A binder for this site on a bacterial Rrf2 family transcriptional regulator had a mixed chemical problem to solve. Arginines and lysines shared the surface with tyrosines, glutamines and aliphatic side chains, spread over helices and loops, and any polar group covered by a binder would need compensation for the water it lost. The structures and outcomes described here were all computed, and none was tested at the bench.

Target sequence: MKVSTKGRYGLRIMVELAVHHGSGPVQVTTIAQNQQLPGKYIHVLVGGLKAAGLVTAVRGPNGGIELAREPRSITPLDVVEALEGRISAADCTLDPALCGRAADCVTRDVWCELAAAMETALRRHTLADLAERIKAGGGAAYVI

Starting design, a 64-residue helical minibinder: GEEEEDRFLEALMMAVLYLKQKVNFSDPDEKRAFQALLARVNELLDAGDYEELQRLADEFRAQQ

Predicted starting complex, target first:
Amino acid sequence: MKVSTKGRYGLRIMVELAVHHGSGPVQVTTIAQNQQLPGKYIHVLVGGLKAAGLVTAVRGPNGGIELAREPRSITPLDVVEALEGRISAADCTLDPALCGRAADCVTRDVWCELAAAMETALRRHTLADLAERIKAGGGAAYVI
Amino acid sequence: GEEEEDRFLEALMMAVLYLKQKVNFSDPDEKRAFQALLARVNELLDAGDYEELQRLADEFRAQQ
């Protein structure tokens, strides 16, 4: 699995939006300040999340970014795949044509199992679950 | 291309986040210095000044 800075901080942004769900949109400048990241980088991440239908932009002076659907319907897998693409442990799990031998097919099964395990872990909880844990922990969202 | 830009941005953000982990946010001087760094990075990204961004990324790595 490849979880870059995009996936890591994309998930943090989504959890922050889940924490504020129901309290109105969150401005990009607020997200940038809370995450201590450049606002331009936040715009890049939001662009990918919006393209995947995970967030919407709300125009106007009270506008900002908000979740496009209920936090309980969104998983970390959704976020990582939106920003990183399909999860892979090795190139051959994405393109069987790279695996031209029976022995390679056997070892590809190992990497496919790893990819499946990563997907299972990322699907295990919802953003609602993560947001509730953060609220119970007194705002620990700023730690990751 | 776009893949090269993504790799550059990823490497830059890894360096920024490495520095962020070392910042004592309870010290107002350190906090202010890091926020000024973020503002500068944002300005350079807006301007597309990848030469200066590369210089900053190299400087950040030298502080490791």
């Amino acid at each position: 699995m490849k979880v870059s800075t995009k996936g890591r901080y994309g998930l943090r942004i989504m959890v922050e939006l889940a924490v504020h769900h129901g309290s109105g949109p969150v401005q990009v400048t607020t997200i940038a300040q809370n995450q201590q990241l450049p606002g331009k980088y936040i715009h890049v991440l939001v662009g990918g999340l919006k393209a995947a239908g995970l967030v919407t932009a709300v125009r106007g002076p009270n506008g900002g970014i908000e979740l496009a659907r209920e936090p309980r319907s969104i998983t970390p897998l959704d976020v990582v795949e939106a920003l990183e693409g399909r999860i892979s442990a090795a190139d051959c799990t994405l393109d069987p044509a790279l695996c031209g031998r029976a022995a390679d097919c056997v070892t590809r099964d190992v990497w496919c199992e790893l990819a499946a395990a990563m997907e299972t872990a990322l699907r295990r909880h919802t953003l609602a679950d993560l947001a509730e844990r953060i609220k119970a922990g007194g705002g620990a969202a700023y730690v990751i | 291309g776009e893949e090269e830009e993504d790799r550059f941005l990823e490497a830059l953000m890894m360096a920024v986040l490495y520095l962020k982990q070392k910042v004592n946010f309870s010290d107002p001087d350190e906090k202010r210095a890091f926020q000024a760094l973020l503002a500068r990075v944002n300005e350079l990204l807006d301007a597309g000044d990848y030469e200066e961004l590369q210089r900053l990324a190299d400087e950040f790595r030298a502080q490791q």

## Trial 1: F8E+L12F+V41T

Binding with F8E+L12F+V41T was predicted to worsen relative to the start, which remained the running best. The replacements put a charge and a larger ring on binder helix 1 and a hydroxyl on helix 2. Neither design could be placed reliably on the target, so contacts offered no explanation.

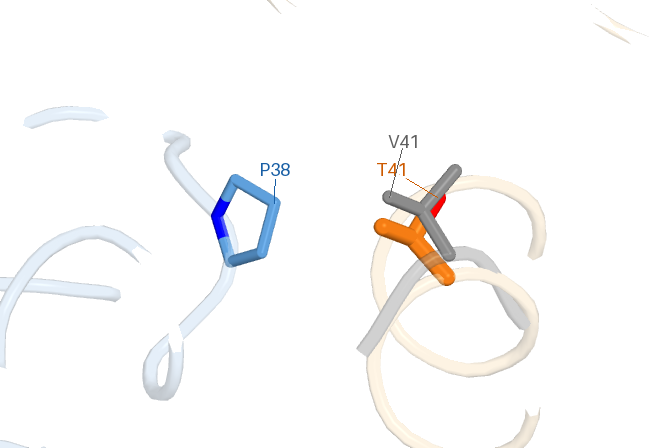
V41T near target P38, with the old side chain gray, the new one orange and the target blue. Only one of the repeated predictions is pictured each time, with dashes for its possible hydrogen bonds; a bond that most other predictions lack is treated as absent in the text.

## Trial 2: L17D

The predicted consequence of L17D for complex formation was a gain. The binder now settled into a defined position, with the helix 1 aspartate forming a salt bridge to target R8 while hydrogen-bonding to and resting against target Y9. Leucine could offer neither polar interaction, which probably explained the difference. L17D was carried forward.

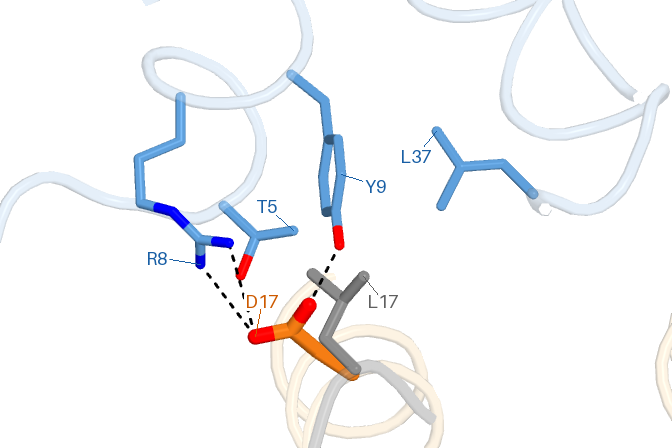
L17D with target T5, R8, Y9 and L37.

## Trial 3: E10L

The E10L variant was predicted to lose a great deal of affinity. In the running best, this helix 1 glutamate lay against target S4 and T5, hydrogen-bonding to both the side chain and backbone of T5. Leucine had no oxygen to take over those bonds, a likely reason the variant found no dependable position.

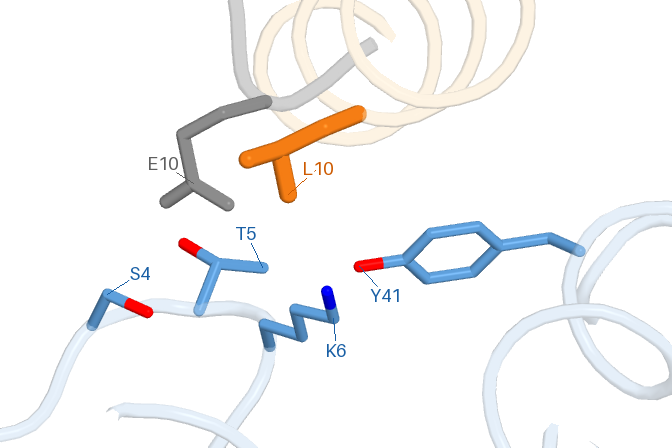
E10L with target S4, T5, K6 and Y41.

## Trial 4: M14Q+Q21E+L38A

M14Q+Q21E+L38A was expected to weaken binding severely. On binder helix 1, M14 had only grazed target K2 and T5, and Q21 had no lasting partner. On helix 2, L38 had covered target Q36, L37 and P38. The variant's placement was uncertain, and the loss could not be assigned to any one replacement.

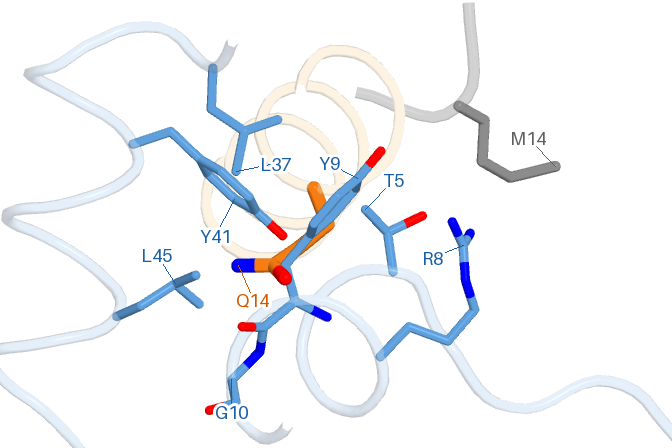
M14Q, overlaid on the earlier design's pose, with target residues including T5, R8, Y9 and Y41.

## Trial 5: K31H

Binding with K31H was predicted to hold about level. Lysine and histidine at this helix 2 position both merely brushed target Q36, suggesting that neither contributed much. The running best kept its lysine.

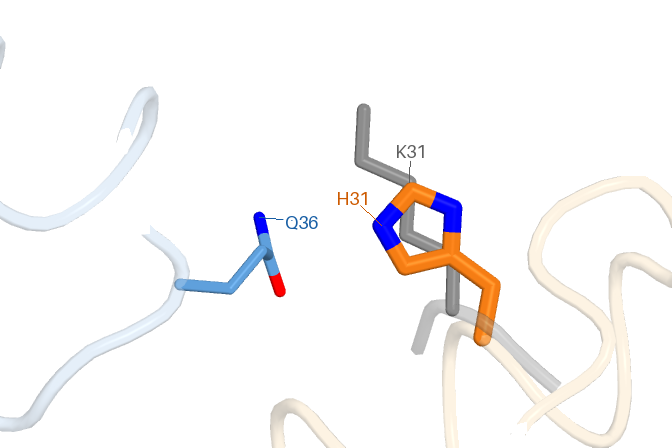
K31H beside target Q36.

## Trial 6: K20Y

For K20Y, the computed result was a large loss in complex formation. The helix 1 lysine had sat near the like charge of target R12, but it also hydrogen-bonded to the backbone of target Q35 and leaned on Q36. Tyrosine removed the repulsion yet left no convincing binding geometry. Perhaps its rigid ring could not reproduce the flexible lysine's contacts.

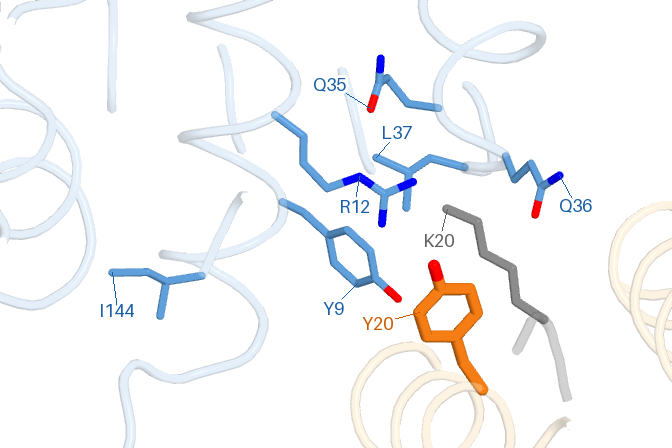
K20Y with target residues including R12, Q35 and Q36.

## Trial 7: E10N+K31Q+L38V

The E10N+K31Q+L38V variant suffered a steep fall in predicted affinity. It shortened the binder's hydrogen-bonding partner for target T5, altered a marginal contact with target Q36, and put a smaller, branched residue where leucine had met the target's Q36 to P38 loop. No reliable complex emerged, and the three contributions could not be separated here.

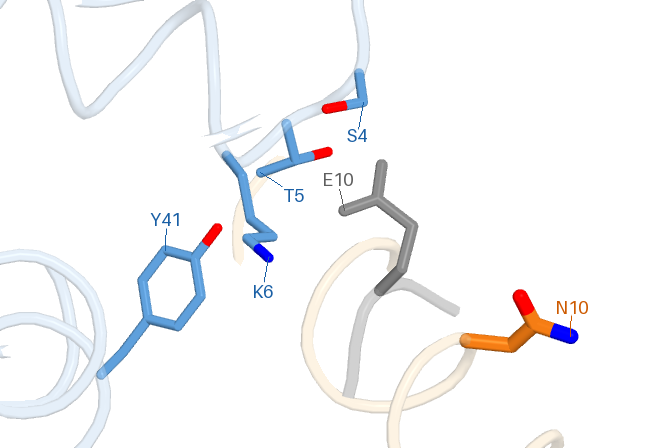
E10N, overlaid on the earlier design's pose, with target S4, T5, K6 and Y41.

## Trial 8: E10N

E10N alone was expected to weaken binding. Asparagine can form hydrogen bonds, but being shorter and neutral, it probably could not hold target T5 as glutamate had, and the binder's position became uncertain. The loss was smaller than in trial 7, suggesting that K31Q, L38V or both had added to the damage there.

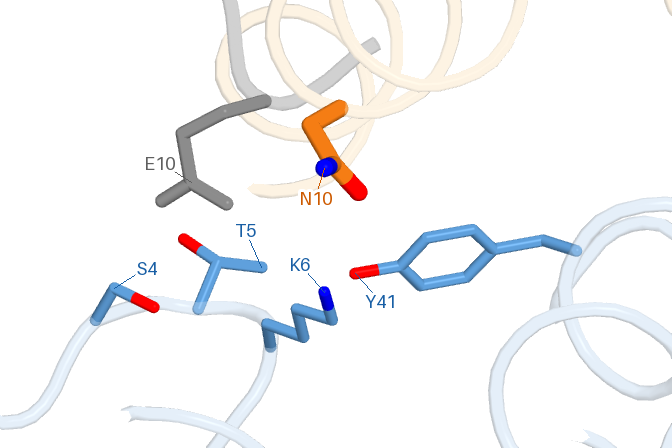
E10N with target S4, T5, K6 and Y41.

## Trial 9: K20P

Binding with K20P was predicted to worsen sharply. Proline removed the side chain that had reached target Q35 and Q36, and, lacking a backbone amide hydrogen, it may also have distorted helix 1. Either effect could explain why the binder no longer docked consistently.

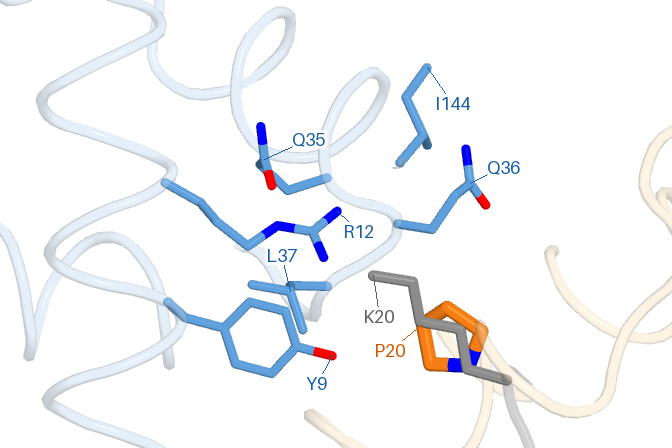
K20P, overlaid on the earlier design's pose, with target residues including R12, Q35 and Q36.

## Trial 10: D17P

The modelled effect of D17P on complex formation was a heavy loss. The carboxylate that had engaged target R8 and Y9 was gone, as was any well-defined complex. Since proline could also have disrupted the helix, this was not a clean test of the charge.

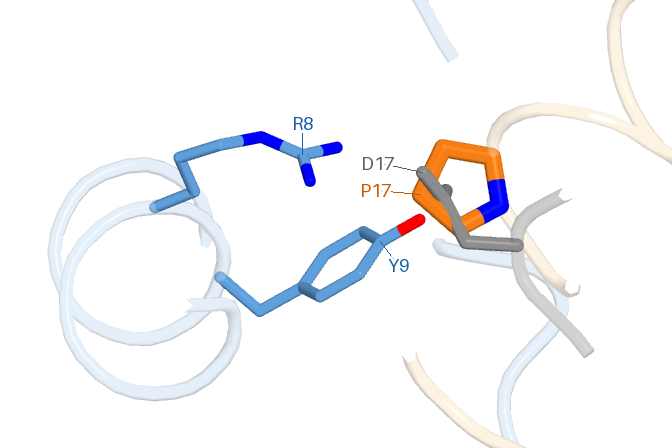
D17P, overlaid on the earlier design's pose, with target R8 and Y9.

## Trial 11: M13I+D17L+L45I

The M13I+D17L+L45I variant was computed to lose affinity by a wide margin. Binder M13 in helix 1 had rested on target T5, P38 and Y41, and binder L45 in helix 2 on target K40. The variant had no trustworthy placement. Undoing trial 2 was a likely cause, although the two isoleucines, branched close to the backbone, may also have fitted poorly.

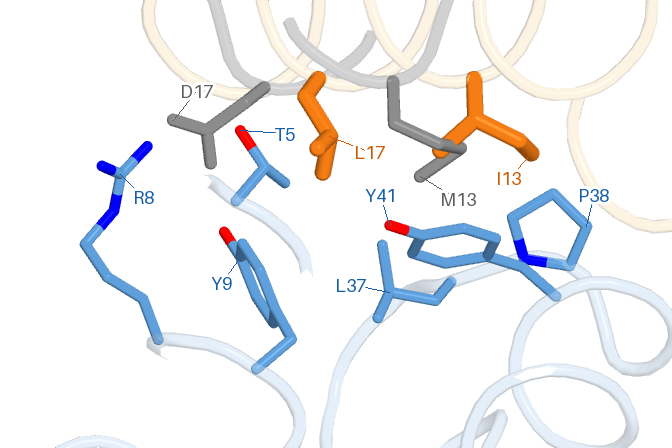
M13I+D17L with target T5, R8, Y9, L37, P38 and Y41.

## Trial 12: K20V+K31Q+D46W

K20V+K31Q+D46W was expected to weaken binding greatly. Besides changing the peripheral binder position 31, it removed the amine that reached the backbone of target Q35 and the helix 2 carboxylate that formed a salt bridge with target K40. The binding geometry became unclear, and either loss might have contributed.

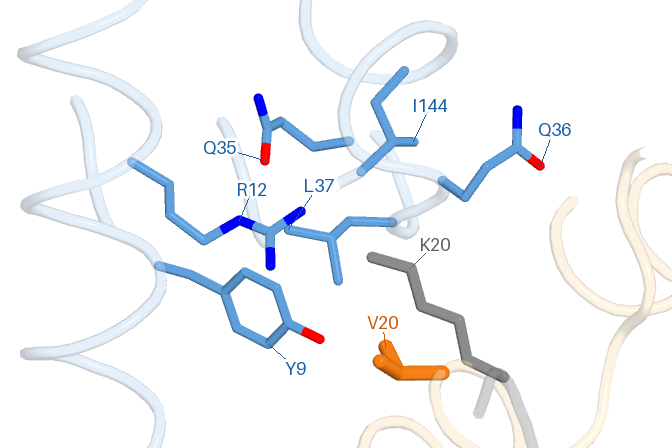
K20V, overlaid on the earlier design's pose, with target residues including R12, Q35 and Q36.

## Trial 13: E10A

Binding with E10A was predicted to worsen. A methyl group could not replace the hydrogen bonds to target T5, and the binder again lacked a settled position. With leucine, asparagine and alanine all falling short, the site seemed to favor glutamate's combination of reach and charge. The running best still carried only L17D.

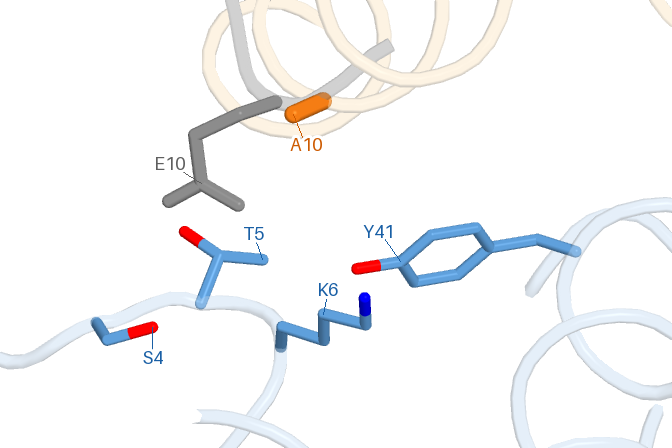
E10A with target S4, T5, K6 and Y41.

## Trial 14: F60L

F60L brought a predicted gain in complex formation. Neither residue at this helix 3 position made persistent contact with the target, but binder F25, in a loop, newly touched target I144. The smaller side chain may have adjusted the binder's own packing, though the contacts did not establish a mechanism. F60L joined L17D in the running best.

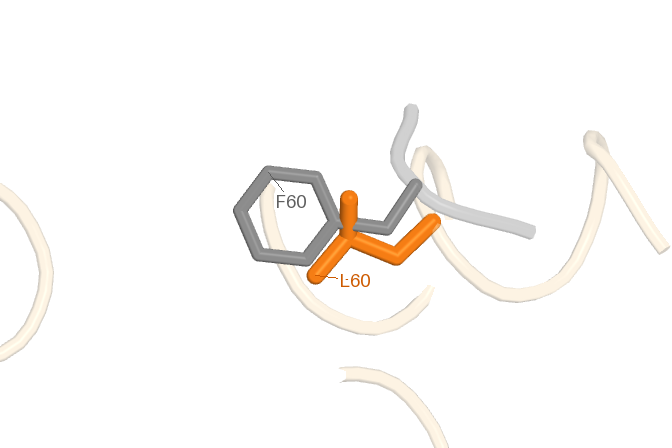
F60L, with no target residue near enough to be drawn.

## Trial 15: L9M+L38F+V41A

The L9M+L38F+V41A variant was predicted to have far lower affinity. Binder L9 in helix 1 had nestled against target Y41 and V44, while binder L38 covered the target's Q36 to P38 loop and binder V41 met P38. All three positions stayed hydrophobic, yet the variant could not be docked with confidence. Shape therefore seemed to matter, although the responsible position was not isolated.

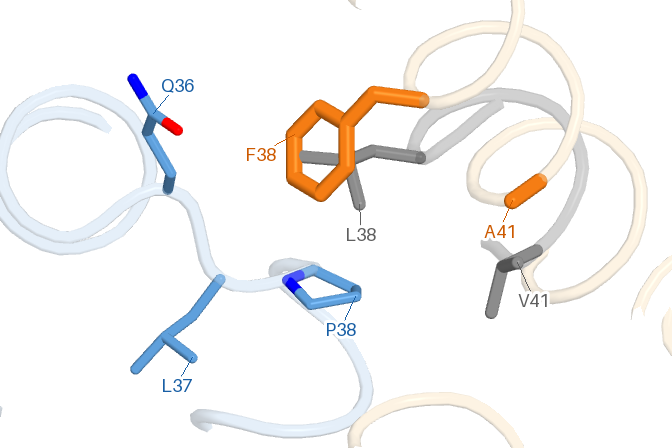
L38F+V41A with target Q36, L37 and P38.

## Trial 16: F8Q+M14Q+L38A

F8Q+M14Q+L38A was expected to improve binding greatly, and it became the running best. Binder position 8 still had no lasting target contact, position 14 still grazed target T5, and A38 kept target P38 while giving up Q36 and L37. Elsewhere, binder N42 gained packing against target K40, and binder L45 against target Y41. Binder M13 lost target P38, and binder F25 lost target I144.

The smaller residue at 38 may have let helix 2 settle differently, but no replacement could be credited alone. M14Q and L38A had also appeared in the large loss of trial 4, there with Q21E and without F8Q or F60L, so the accompanying replacements evidently mattered.

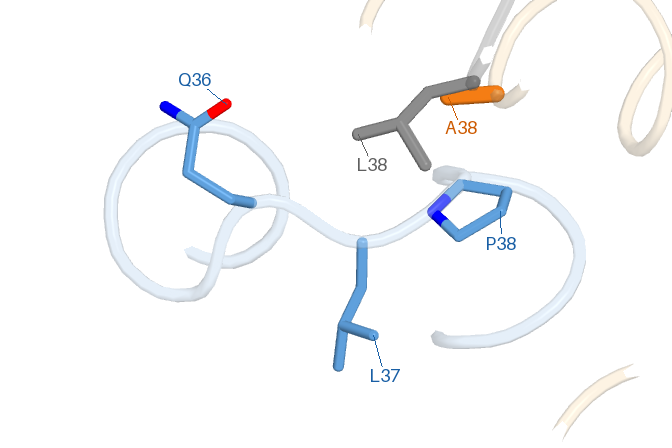
L38A with target Q36, L37 and P38.

## The resulting design

The best design overall was F8Q+M14Q+L17D+L38A+F60L. It was predicted to bind far better than the start, with a confidently modelled interface.

Final sequence: GEEEEDRQLEALMQAVDYLKQKVNFSDPDEKRAFQALAARVNELLDAGDYEELQRLADELRAQQ

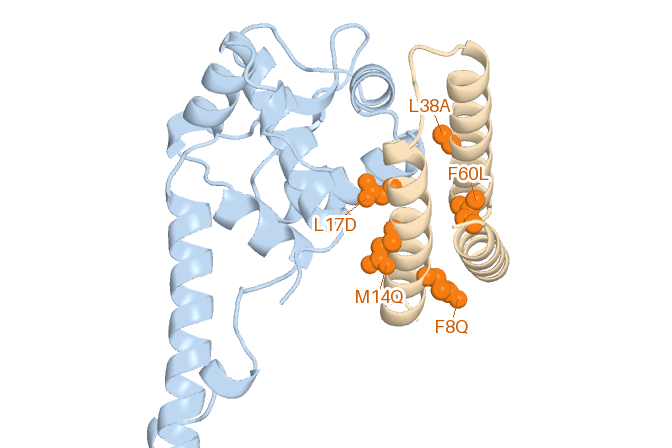
The whole final complex, with the target pale blue, the binder pale orange and the side chains that differ from the start as orange spheres.

## What the target wanted

On binder helix 1, the predictions favored three polar anchors: glutamate at 10 for the backbone of target T5 and K6, aspartate at 17 for target R8 and Y9, and lysine at 20 for the backbone of target Q35, despite the nearby R12. Alongside them, binder L9 and M13 supplied hydrophobic cover for target Y41, with L9 also reaching target V44.

On helix 2, the favored design set the compact A38 and V41 against target P38, used N42 to hydrogen-bond to the backbone of target G39 and K40, and met target K40 with the hydrophobic L45 and acidic D46. The binder's F34 and loop residue F25 lay against target Q36. None of these positions was tested singly, so their preferences were less certain.

The predictions argued against neutral replacements for the charged anchors, prolines within helix 1, and treating hydrophobic side chains as interchangeable. They also favored leucine over phenylalanine at binder position 60, a reason to look beyond the residues that touch the target.